Student: The target is an integrase DNA-binding domain-containing protein from Gammaproteobacteria, possibly just one domain of it.

Its sequence is: MSLTALEVKTISCPADKKQIKKFDGNGLFLLIKSNGSKLWRMRFKLSGTYKELALGQYPTIPLVEARKLAEEARVSLIQGINPIEDRTDSLLIKLL

The starting nanobody is: EVQLVESGGGLVQAGGSLRLSCVASGIDLGLYSLAWYRQPPGNERDWVATIVLRATAYADSVKGRFTVSRDNAKNTLYLQMNSLEPEDTATYYCWDMENEIWGQGTLVTVSS

Predicted starting complex, target first:
């Protein structure tokens, strides 16, 4: 279930947890910490293991921009598997 | 240890251009999310641009004028600043989002 701008603005971490995750779809989620920080991250799979990328902080990066960043980052990961065009981006595939 | 060193700042006339560099050590830039921030005199740091892999995002105030890019072979992040305005005067910082590491900053002064 995708997020709304109002949900992102108003969501807070419950008092009994250090952090919570709220997913928007396609691996994008908002990490809400107990200190009030709201961080955009993208979950992806690399060599059979799930990894995360930091995309930015809310409200500096609003929901619309976070979605755009996540989609473009996902395209970049797919292109990073293609060694002919962008060998340096394939560093995400190598266990460096 | 992660270190970020900015350079390329200086004095430039309004309408001019500068390219800032941020050289990273202790990380591989291709794997990390990086951002440019700026701190105008007497103000807080404001977000300028973000790059994650090849994905980019910009503050509205710099869209169309600034371009963030990276050169993974040189482990360097760039900020190309065109059509500079006096309001762009600030110390510019690069920031590693994963490690929460700031560079030392490079001063850009835009005169009218």
């Amino acid at each position: 279930m995708s997020l709304t701008a109002l949900e992102v603005k108003t969501i807070s971490c419950p008092a009994d947890k250090k952090q919570i995750k709220k997913f928007d779809g396609n691996g994008l989620f908002l990490l809400i910490k107990s200190n009030g920080s709201k961080l955009w991250r993208m979950r992806f799979k690399l060599s059979g293991t799930y990894k995360e990328l930091a995309l930015g902080q809310y409200p500096t990066i609003p929901l619309v921009e976070a979605r755009k960043l996540a989609e473009e980052a996902r395209v970049s990961l797919i292109q990073g598997i293609n060694p002919i065009e962008d060998r340096t981006d394939s560093l995400l595939i190598k266990l460096l | 240890e992660v270190q970020l060193v900015e350079s390329g700042g200086g004095l430039v006339q309004a309408g001019g251009s500068l390219r800032l560099s941020c050289v990273a050590s202790g990380i591989d830039l291709g794997l990390y999310s990086l951002a440019w921030y700026r701190q105008p005199p007497g103000n807080e740091r404001d977000w300028v641009a973000t790059i994650v892999l090849r994905a980019t995002a910009y503050a509205d105030s710099v869209k169309g004028r600034f371009t963030v890019s990276r050169d993974n072979a040189k482990n360097t992040l760039y900020l190309q600043m065109n059509s500079l305005e006096p309001e762009d005067t600030a110390t510019y910082y690069c920031w590693d989002m994963e490690n929460e590491i700031w560079g030392q900053g490079t001063l850009v002064t835009v005169s009218s």

What is the site like?

Tutor: It spans strands bearing target Arg41, Leu53, Ala54 and Leu55, and a helical surface including Leu69, Ala73, Ser76 and Leu77. Much of it is hydrophobic. All structures and binding effects here are computed estimates, with no experimental test behind them. Numbering is sequential along each chain and follows no antibody scheme. Each candidate makes replacements in the parent sequence, meaning the best nanobody so far.

Student: What happens with glutamate 98 to tyrosine, in CDR3?

Tutor: Predicted affinity falls sharply. Binder Glu98 forms a salt bridge with target Arg41, whereas the tyrosine candidate has no reliable placement on the target. A bulky neutral ring plausibly makes a poor substitute for that charge pair.

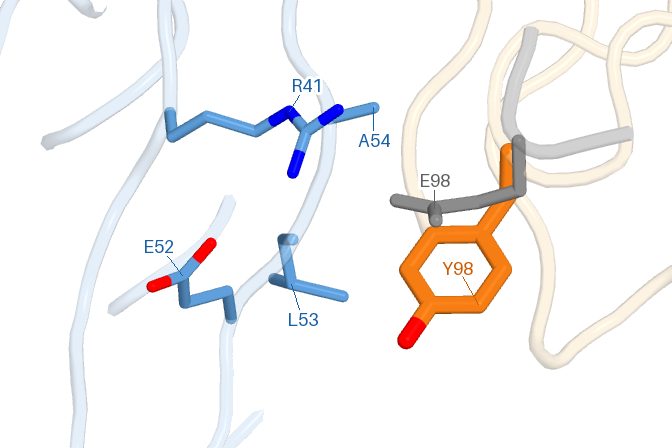
Glutamate 98 to tyrosine, with the old side chain gray, the new one orange, and target residues, including Arg41 and Glu52, blue. Only one of the repeated predictions is pictured each time, with dashes for its possible hydrogen bonds; the discussion ignores those that don't recur across predictions.

Student: And aspartate 28 to tryptophan, serine 33 to isoleucine and methionine 97 to leucine together?

Tutor: That candidate ranks far worse, and its binding mode is uncertain. In the parent sequence, Asp28 has no stable partner, Ser33 in CDR1 hydrogen-bonds to the backbone of target Ala54, and Met97 in CDR3 rests against target Leu55. Isoleucine's side chain cannot make that hydrogen bond, though the replacements' effects cannot be separated.

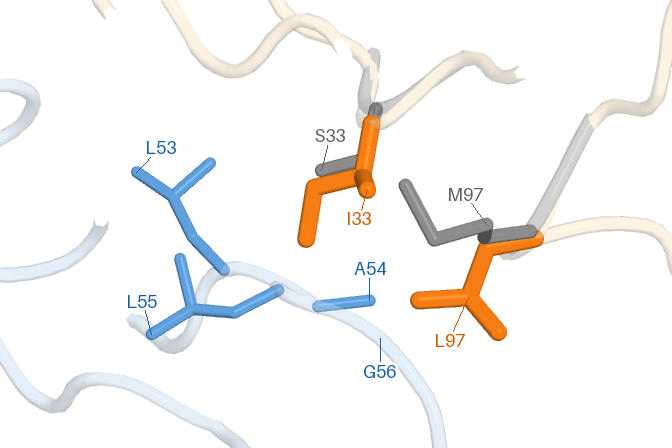
Methionine 97 to leucine and serine 33 to isoleucine, overlaid on the parent pose near target Ala54 and Leu55.

Student: What about alanine 55 to threonine, in CDR2?

Tutor: It is predicted to impair binding severely. Binder Ala55 sits against target Leu69 and Glu72, and with threonine no convincing complex emerges. There may be too little room beside the helix for a branched side chain.

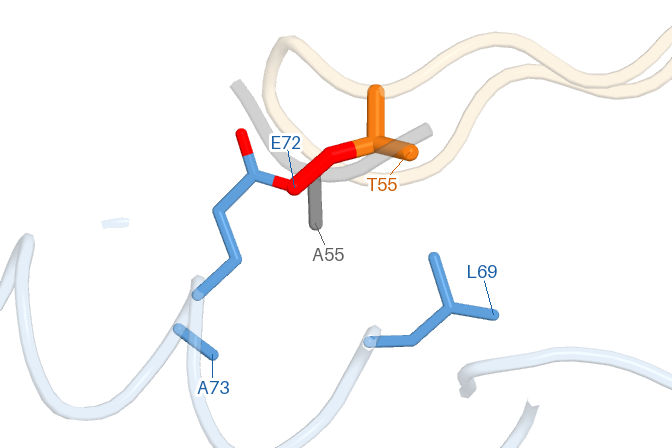
Alanine 55 to threonine beside target Leu69, Glu72 and Ala73.

Student: How do aspartate 28 to threonine, leucine 31 to arginine and leucine 53 to proline fare?

Tutor: Together they underperform badly in silico, with no dependable pose. Binder Asp28 and Leu31 make little or no contact, but binder Leu53, in CDR2, nestles among target Leu53, Ala73, Ser76 and Leu77. Losing that packing is a plausible cause, although this combination cannot establish it.

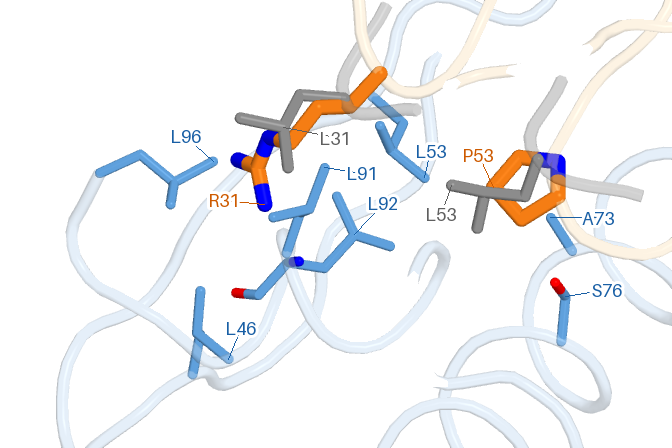
Leucine 53 to proline and leucine 31 to arginine, overlaid on the parent pose near target Leu53, Ser76 and Leu91.

Student: What does threonine 56 to valine do?

Tutor: Predicted affinity falls. Either residue at this CDR2 position only grazes target Leu69 and Glu72, so the contacts do not explain the decline.

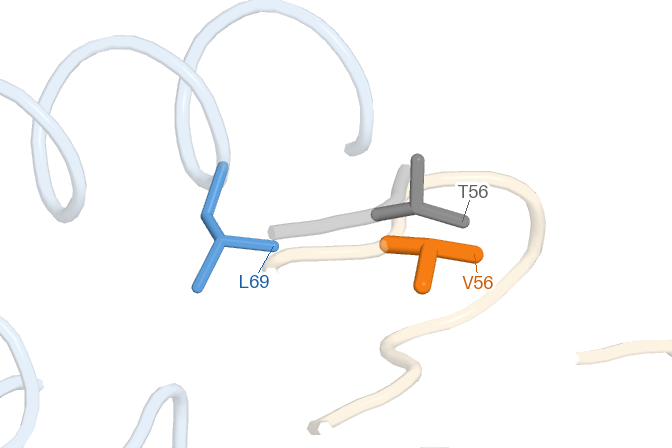
Threonine 56 to valine near target Leu69.

Student: And leucine 53 to proline by itself?

Tutor: It ranks far worse, so this replacement alone is enough to unsettle the modelled complex. Proline probably cannot fill leucine's space between target Leu53 and the helix, and it may also distort the CDR2 backbone.

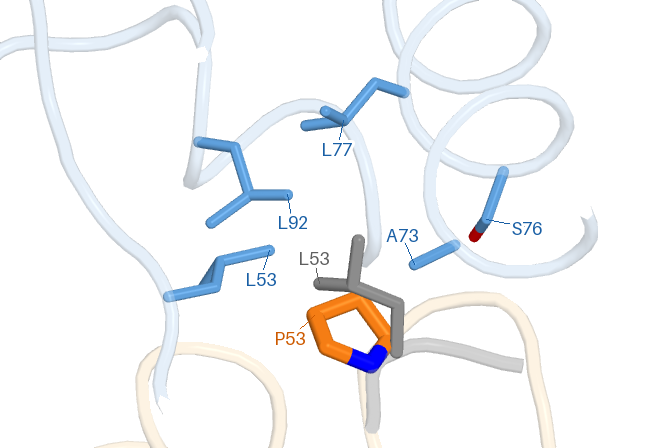
Leucine 53 to proline, overlaid on the parent pose among target Leu53, Ala73, Ser76 and Leu77.

Student: Suppose we combine glycine 30 to valine, serine 33 to tyrosine and arginine 54 to isoleucine?

Tutor: Predicted affinity drops steeply, and the nanobody cannot be placed with confidence. Binder Gly30 has no lasting contact, but Arg54 in CDR2 lies against target Ser76, hydrogen-bonds to Gln79 and pairs with Asp89. Removing those polar links along with binder Ser33's hydrogen bond could explain the result.

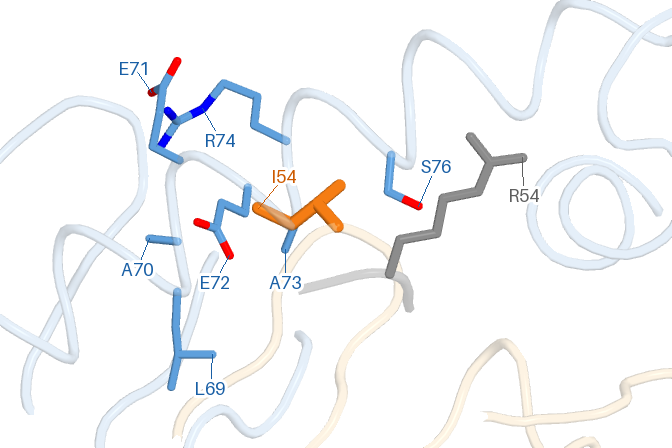
Arginine 54 to isoleucine, overlaid on the parent pose near target Glu72, Ala73 and Ser76.

Student: What of serine 33 to methionine, arginine 54 to histidine and alanine 57 to isoleucine?

Tutor: This candidate also ranks far worse, without a trustworthy pose. Methionine lacks serine's hydroxyl for target Ala54, and histidine, shorter and mostly neutral, is an unlikely partner for target Asp89. Binder Ala57, which touches target Leu69, changes too, so the blame cannot be assigned.

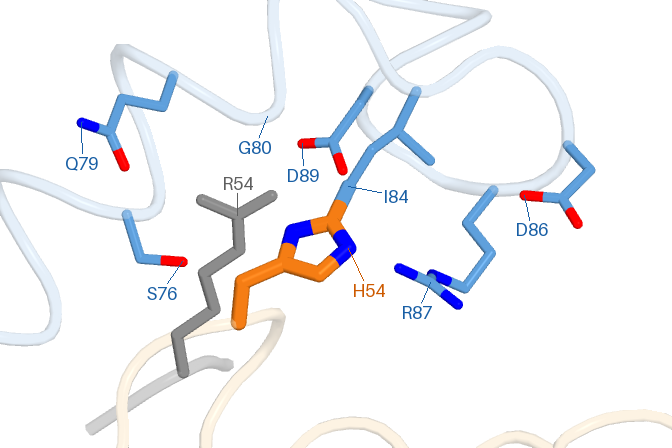
Arginine 54 to histidine near target Ser76, Gln79 and Asp89.

Student: How does valine 52 to tyrosine compare?

Tutor: It underperforms heavily in silico. Binder Val52, in CDR2, fits against target Leu53 and Leu55, while the tyrosine candidate finds no clear binding mode. The ring is probably too large for this hydrophobic spot.

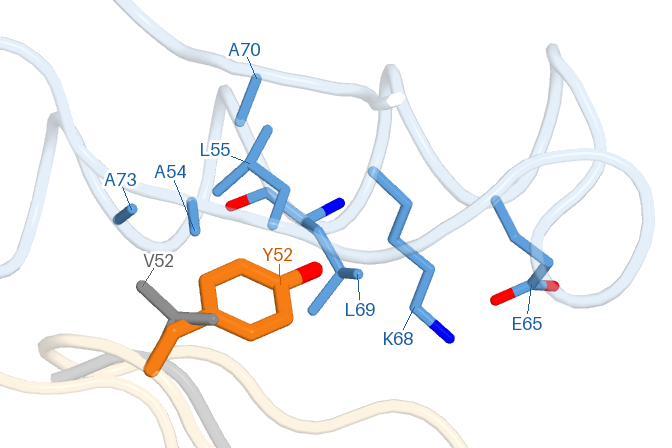
Valine 52 to tyrosine, overlaid on the parent pose near target Leu55, Leu69 and Ala73.

Student: And alanine 57 to leucine?

Tutor: Predicted affinity rises, and this becomes the parent sequence. Where alanine touches target Leu69, the longer CDR2 side chain reaches target Ile61 and Glu65 instead, probably burying more nonpolar surface. Binder Met97 also picks up contact with target Ala54.

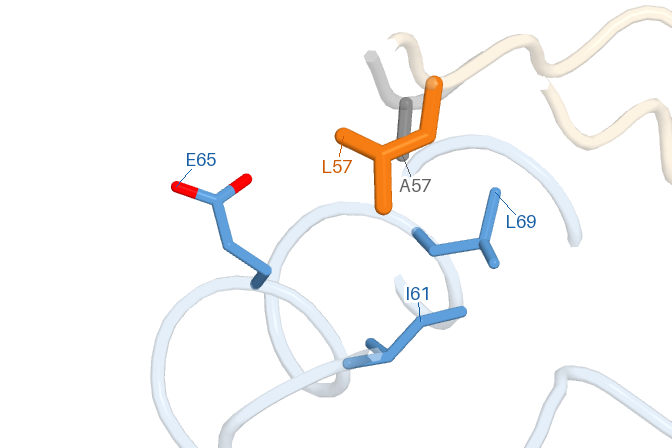
Alanine 57 to leucine with target Ile61, Glu65 and Leu69.

Student: What follows from glycine 30 to arginine, in CDR1?

Tutor: It ranks worse. Neither residue engages the target consistently, and binder Met97 even adds contact with target Gly56, so the contacts offer no explanation. The loop might depend on glycine's flexibility.

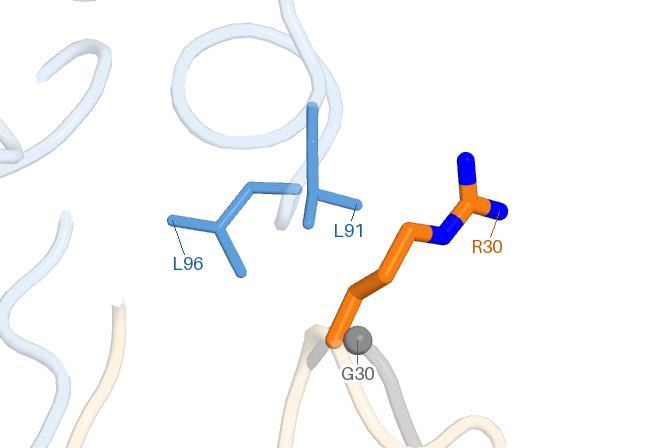
Glycine 30 to arginine with target Leu91 and Leu96.

Student: What about tyrosine 32 to leucine, leucine 53 to valine and methionine 97 to leucine?

Tutor: The combination is predicted to improve binding and becomes the parent sequence. Binder Val53 keeps target Ser76 and Leu77, trading target Leu53 and Leu96 for Leu91. Binder Leu97 retains methionine's packing against target Ala54 and Leu55, while CDR1 position 32 gives up a faint touch on target Leu96.

Elsewhere, binder Val52 gains target Ala73, binder Arg54 recovers the starting design's salt bridge to Asp89, and binder Trp95 leaves target Gln57. CDR2 may sit more snugly against the helix, but no single replacement can take the credit.

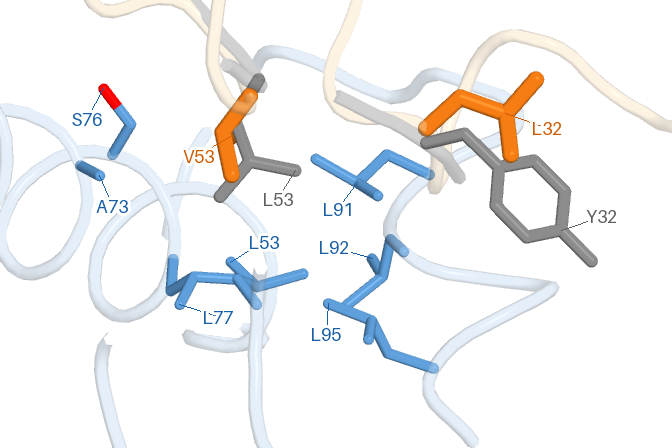
Leucine 53 to valine and tyrosine 32 to leucine, with target Ser76, Leu77 and Leu91.

Student: How does leucine 31 to phenylalanine fare?

Tutor: Predicted affinity is about level, so the parent sequence stays. In CDR1, leucine leans on target Lys94, whereas phenylalanine meets target Leu77, Leu91, Leu92 and Leu95. However, binder Arg54 loses its salt bridge to target Asp89, which may cancel the hydrophobic gain.

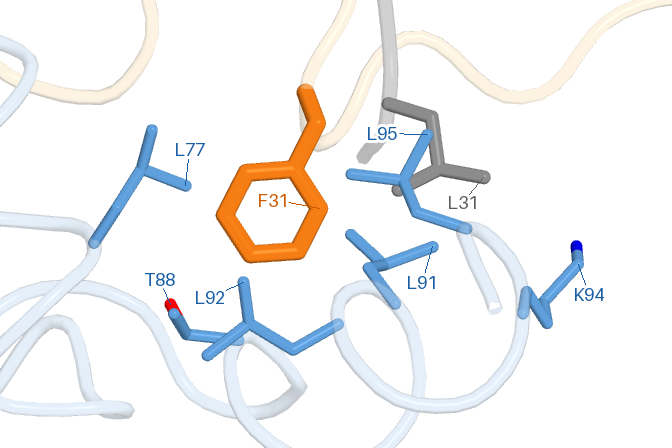
Leucine 31 to phenylalanine among target Leu77, Leu91, Leu92, Lys94 and Leu95.

Student: And serine 33 to asparagine, valine 53 to serine and leucine 57 to tyrosine?

Tutor: They are predicted to impair binding greatly, leaving no credible pose. They alter the hydrogen-bond partner of target Ala54, put a polar group by target Leu77 and Leu91, and add bulk near target Ile61. Any of these might contribute.

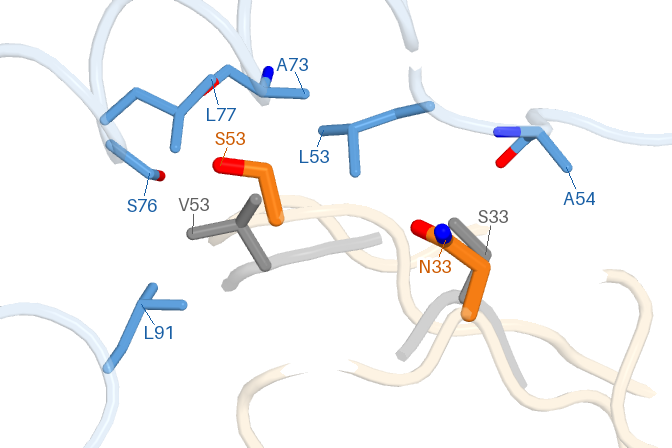
Valine 53 to serine and serine 33 to asparagine, overlaid on the parent pose near target Ala54, Leu77 and Leu91.

Student: What happens with valine 53 to phenylalanine, leucine 57 to alanine and glutamate 98 to glutamine?

Tutor: The candidate ranks about the same and is not carried forward. Binder Phe53 keeps target Ser76 and Leu77 and exchanges Leu91 for Gly80, Asp89 and Leu92. Binder Ala57 retreats from target Ile61 and Glu65 to Leu69. Binder Gln98 gives up the salt bridge to target Arg41, but hydrogen-bonds to the backbone of target Glu52 and Ala54 and touches Leu53. With further contacts shifting elsewhere, gains and losses seem to balance.

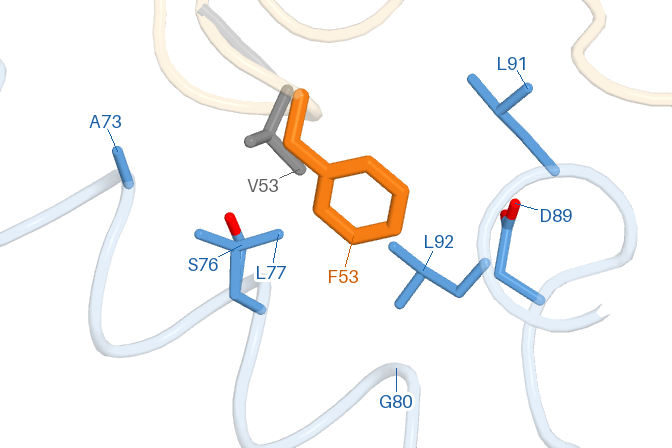
Valine 53 to phenylalanine near target Ser76, Leu77, Gly80, Asp89 and Leu92.

Student: What does valine 52 to isoleucine do?

Tutor: Predicted affinity falls sharply. Binder Val52 is now surrounded by target Leu53, Leu55, Leu69 and Ala73, and isoleucine yields no reliable complex. Apparently even one extra carbon is too much here.

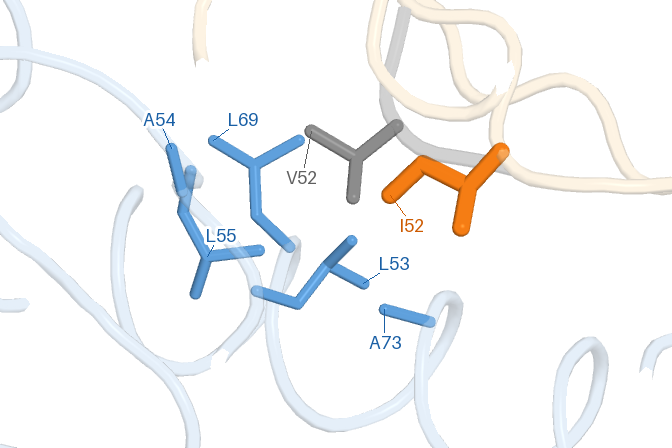
Valine 52 to isoleucine among target Leu53, Leu55, Leu69 and Ala73.

Student: And valine 52 to tyrosine in this parent sequence?

Tutor: Again it ranks far worse. Valine's packing between the target's strand and helix gives way to an uncertain pose, consistent with the same size limit.

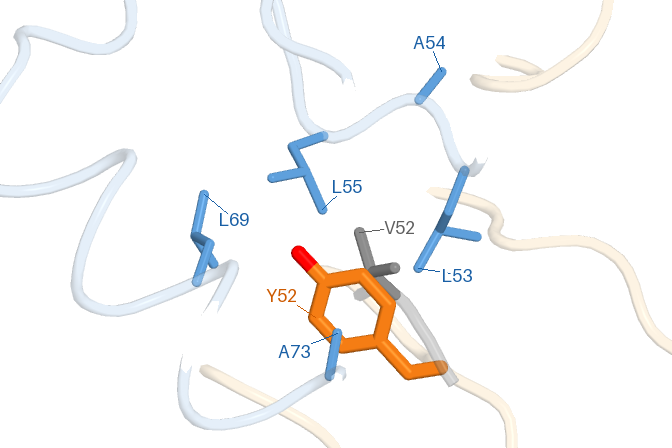
Valine 52 to tyrosine beside target Leu53, Leu55, Leu69 and Ala73.

Student: How about aspartate 28 to tyrosine, valine 52 to leucine and valine 53 to asparagine?

Tutor: That candidate underperforms by a wide margin in silico, with no well-defined placement. Binder Asp28 only brushes target Lys94, but both valines occupy hydrophobic surface. Leucine may crowd the pocket, and asparagine may suit target Leu77 and Leu91 poorly, though neither effect is isolated.

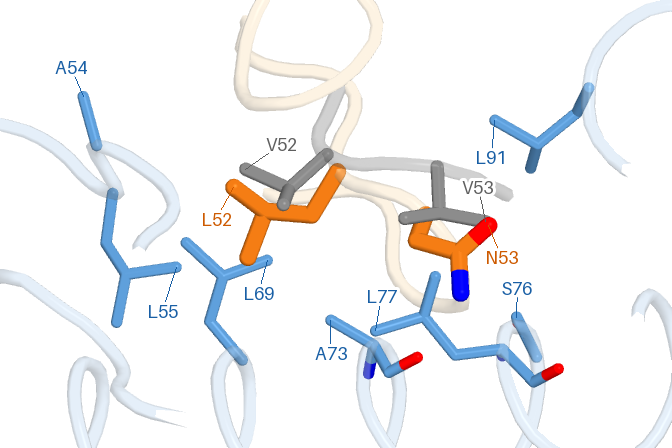
Valine 52 to leucine and valine 53 to asparagine, overlaid on the parent pose near target Leu55, Leu69, Leu77 and Leu91.

Student: Which design ranks best overall?

Tutor: The one combining alanine 57 to leucine with tyrosine 32 to leucine, leucine 53 to valine and methionine 97 to leucine. It ranks far better than the start, with moderate confidence in its predicted interface.

Its sequence is: EVQLVESGGGLVQAGGSLRLSCVASGIDLGLLSLAWYRQPPGNERDWVATIVVRATLYADSVKGRFTVSRDNAKNTLYLQMNSLEPEDTATYYCWDLENEIWGQGTLVTVSS

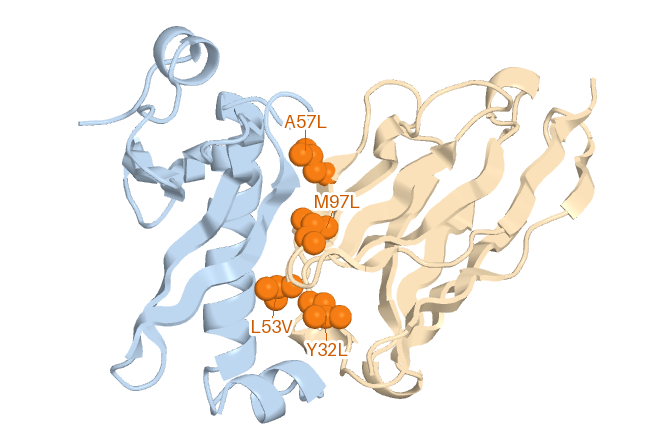
The final complex, with the target pale blue, the binder pale orange, and side chains that differ from the start as orange spheres.

Student: So what does this target want from a binder?

Tutor: The predictions favor a closely fitting, largely hydrophobic CDR2. That means valine at binder position 52, a small alanine at 55, and a nonpolar side chain such as valine at 53, facing target Leu77 and Leu91. Leucine at binder position 57, reaching target Ile61 and Glu65, is the only replacement predicted to help on its own. In CDR3, Leu97 covers target Ala54 and Leu55.

Around that core, they favor keeping polar partners: binder Ser33 for the backbone of target Ala54, binder Arg54 for target Asp89, and binder Glu98 for target Arg41. The case for Ser33 and Arg54 rests on combined replacements, and glutamine at 98 is tolerated in one combination.

They argue against larger side chains at binder position 52, proline at 53, threonine at 55 and tyrosine at 98, and less strongly against valine at 56 and arginine at 30. Extra hydrophobic contact may bring no predicted gain when a salt bridge is lost along the way.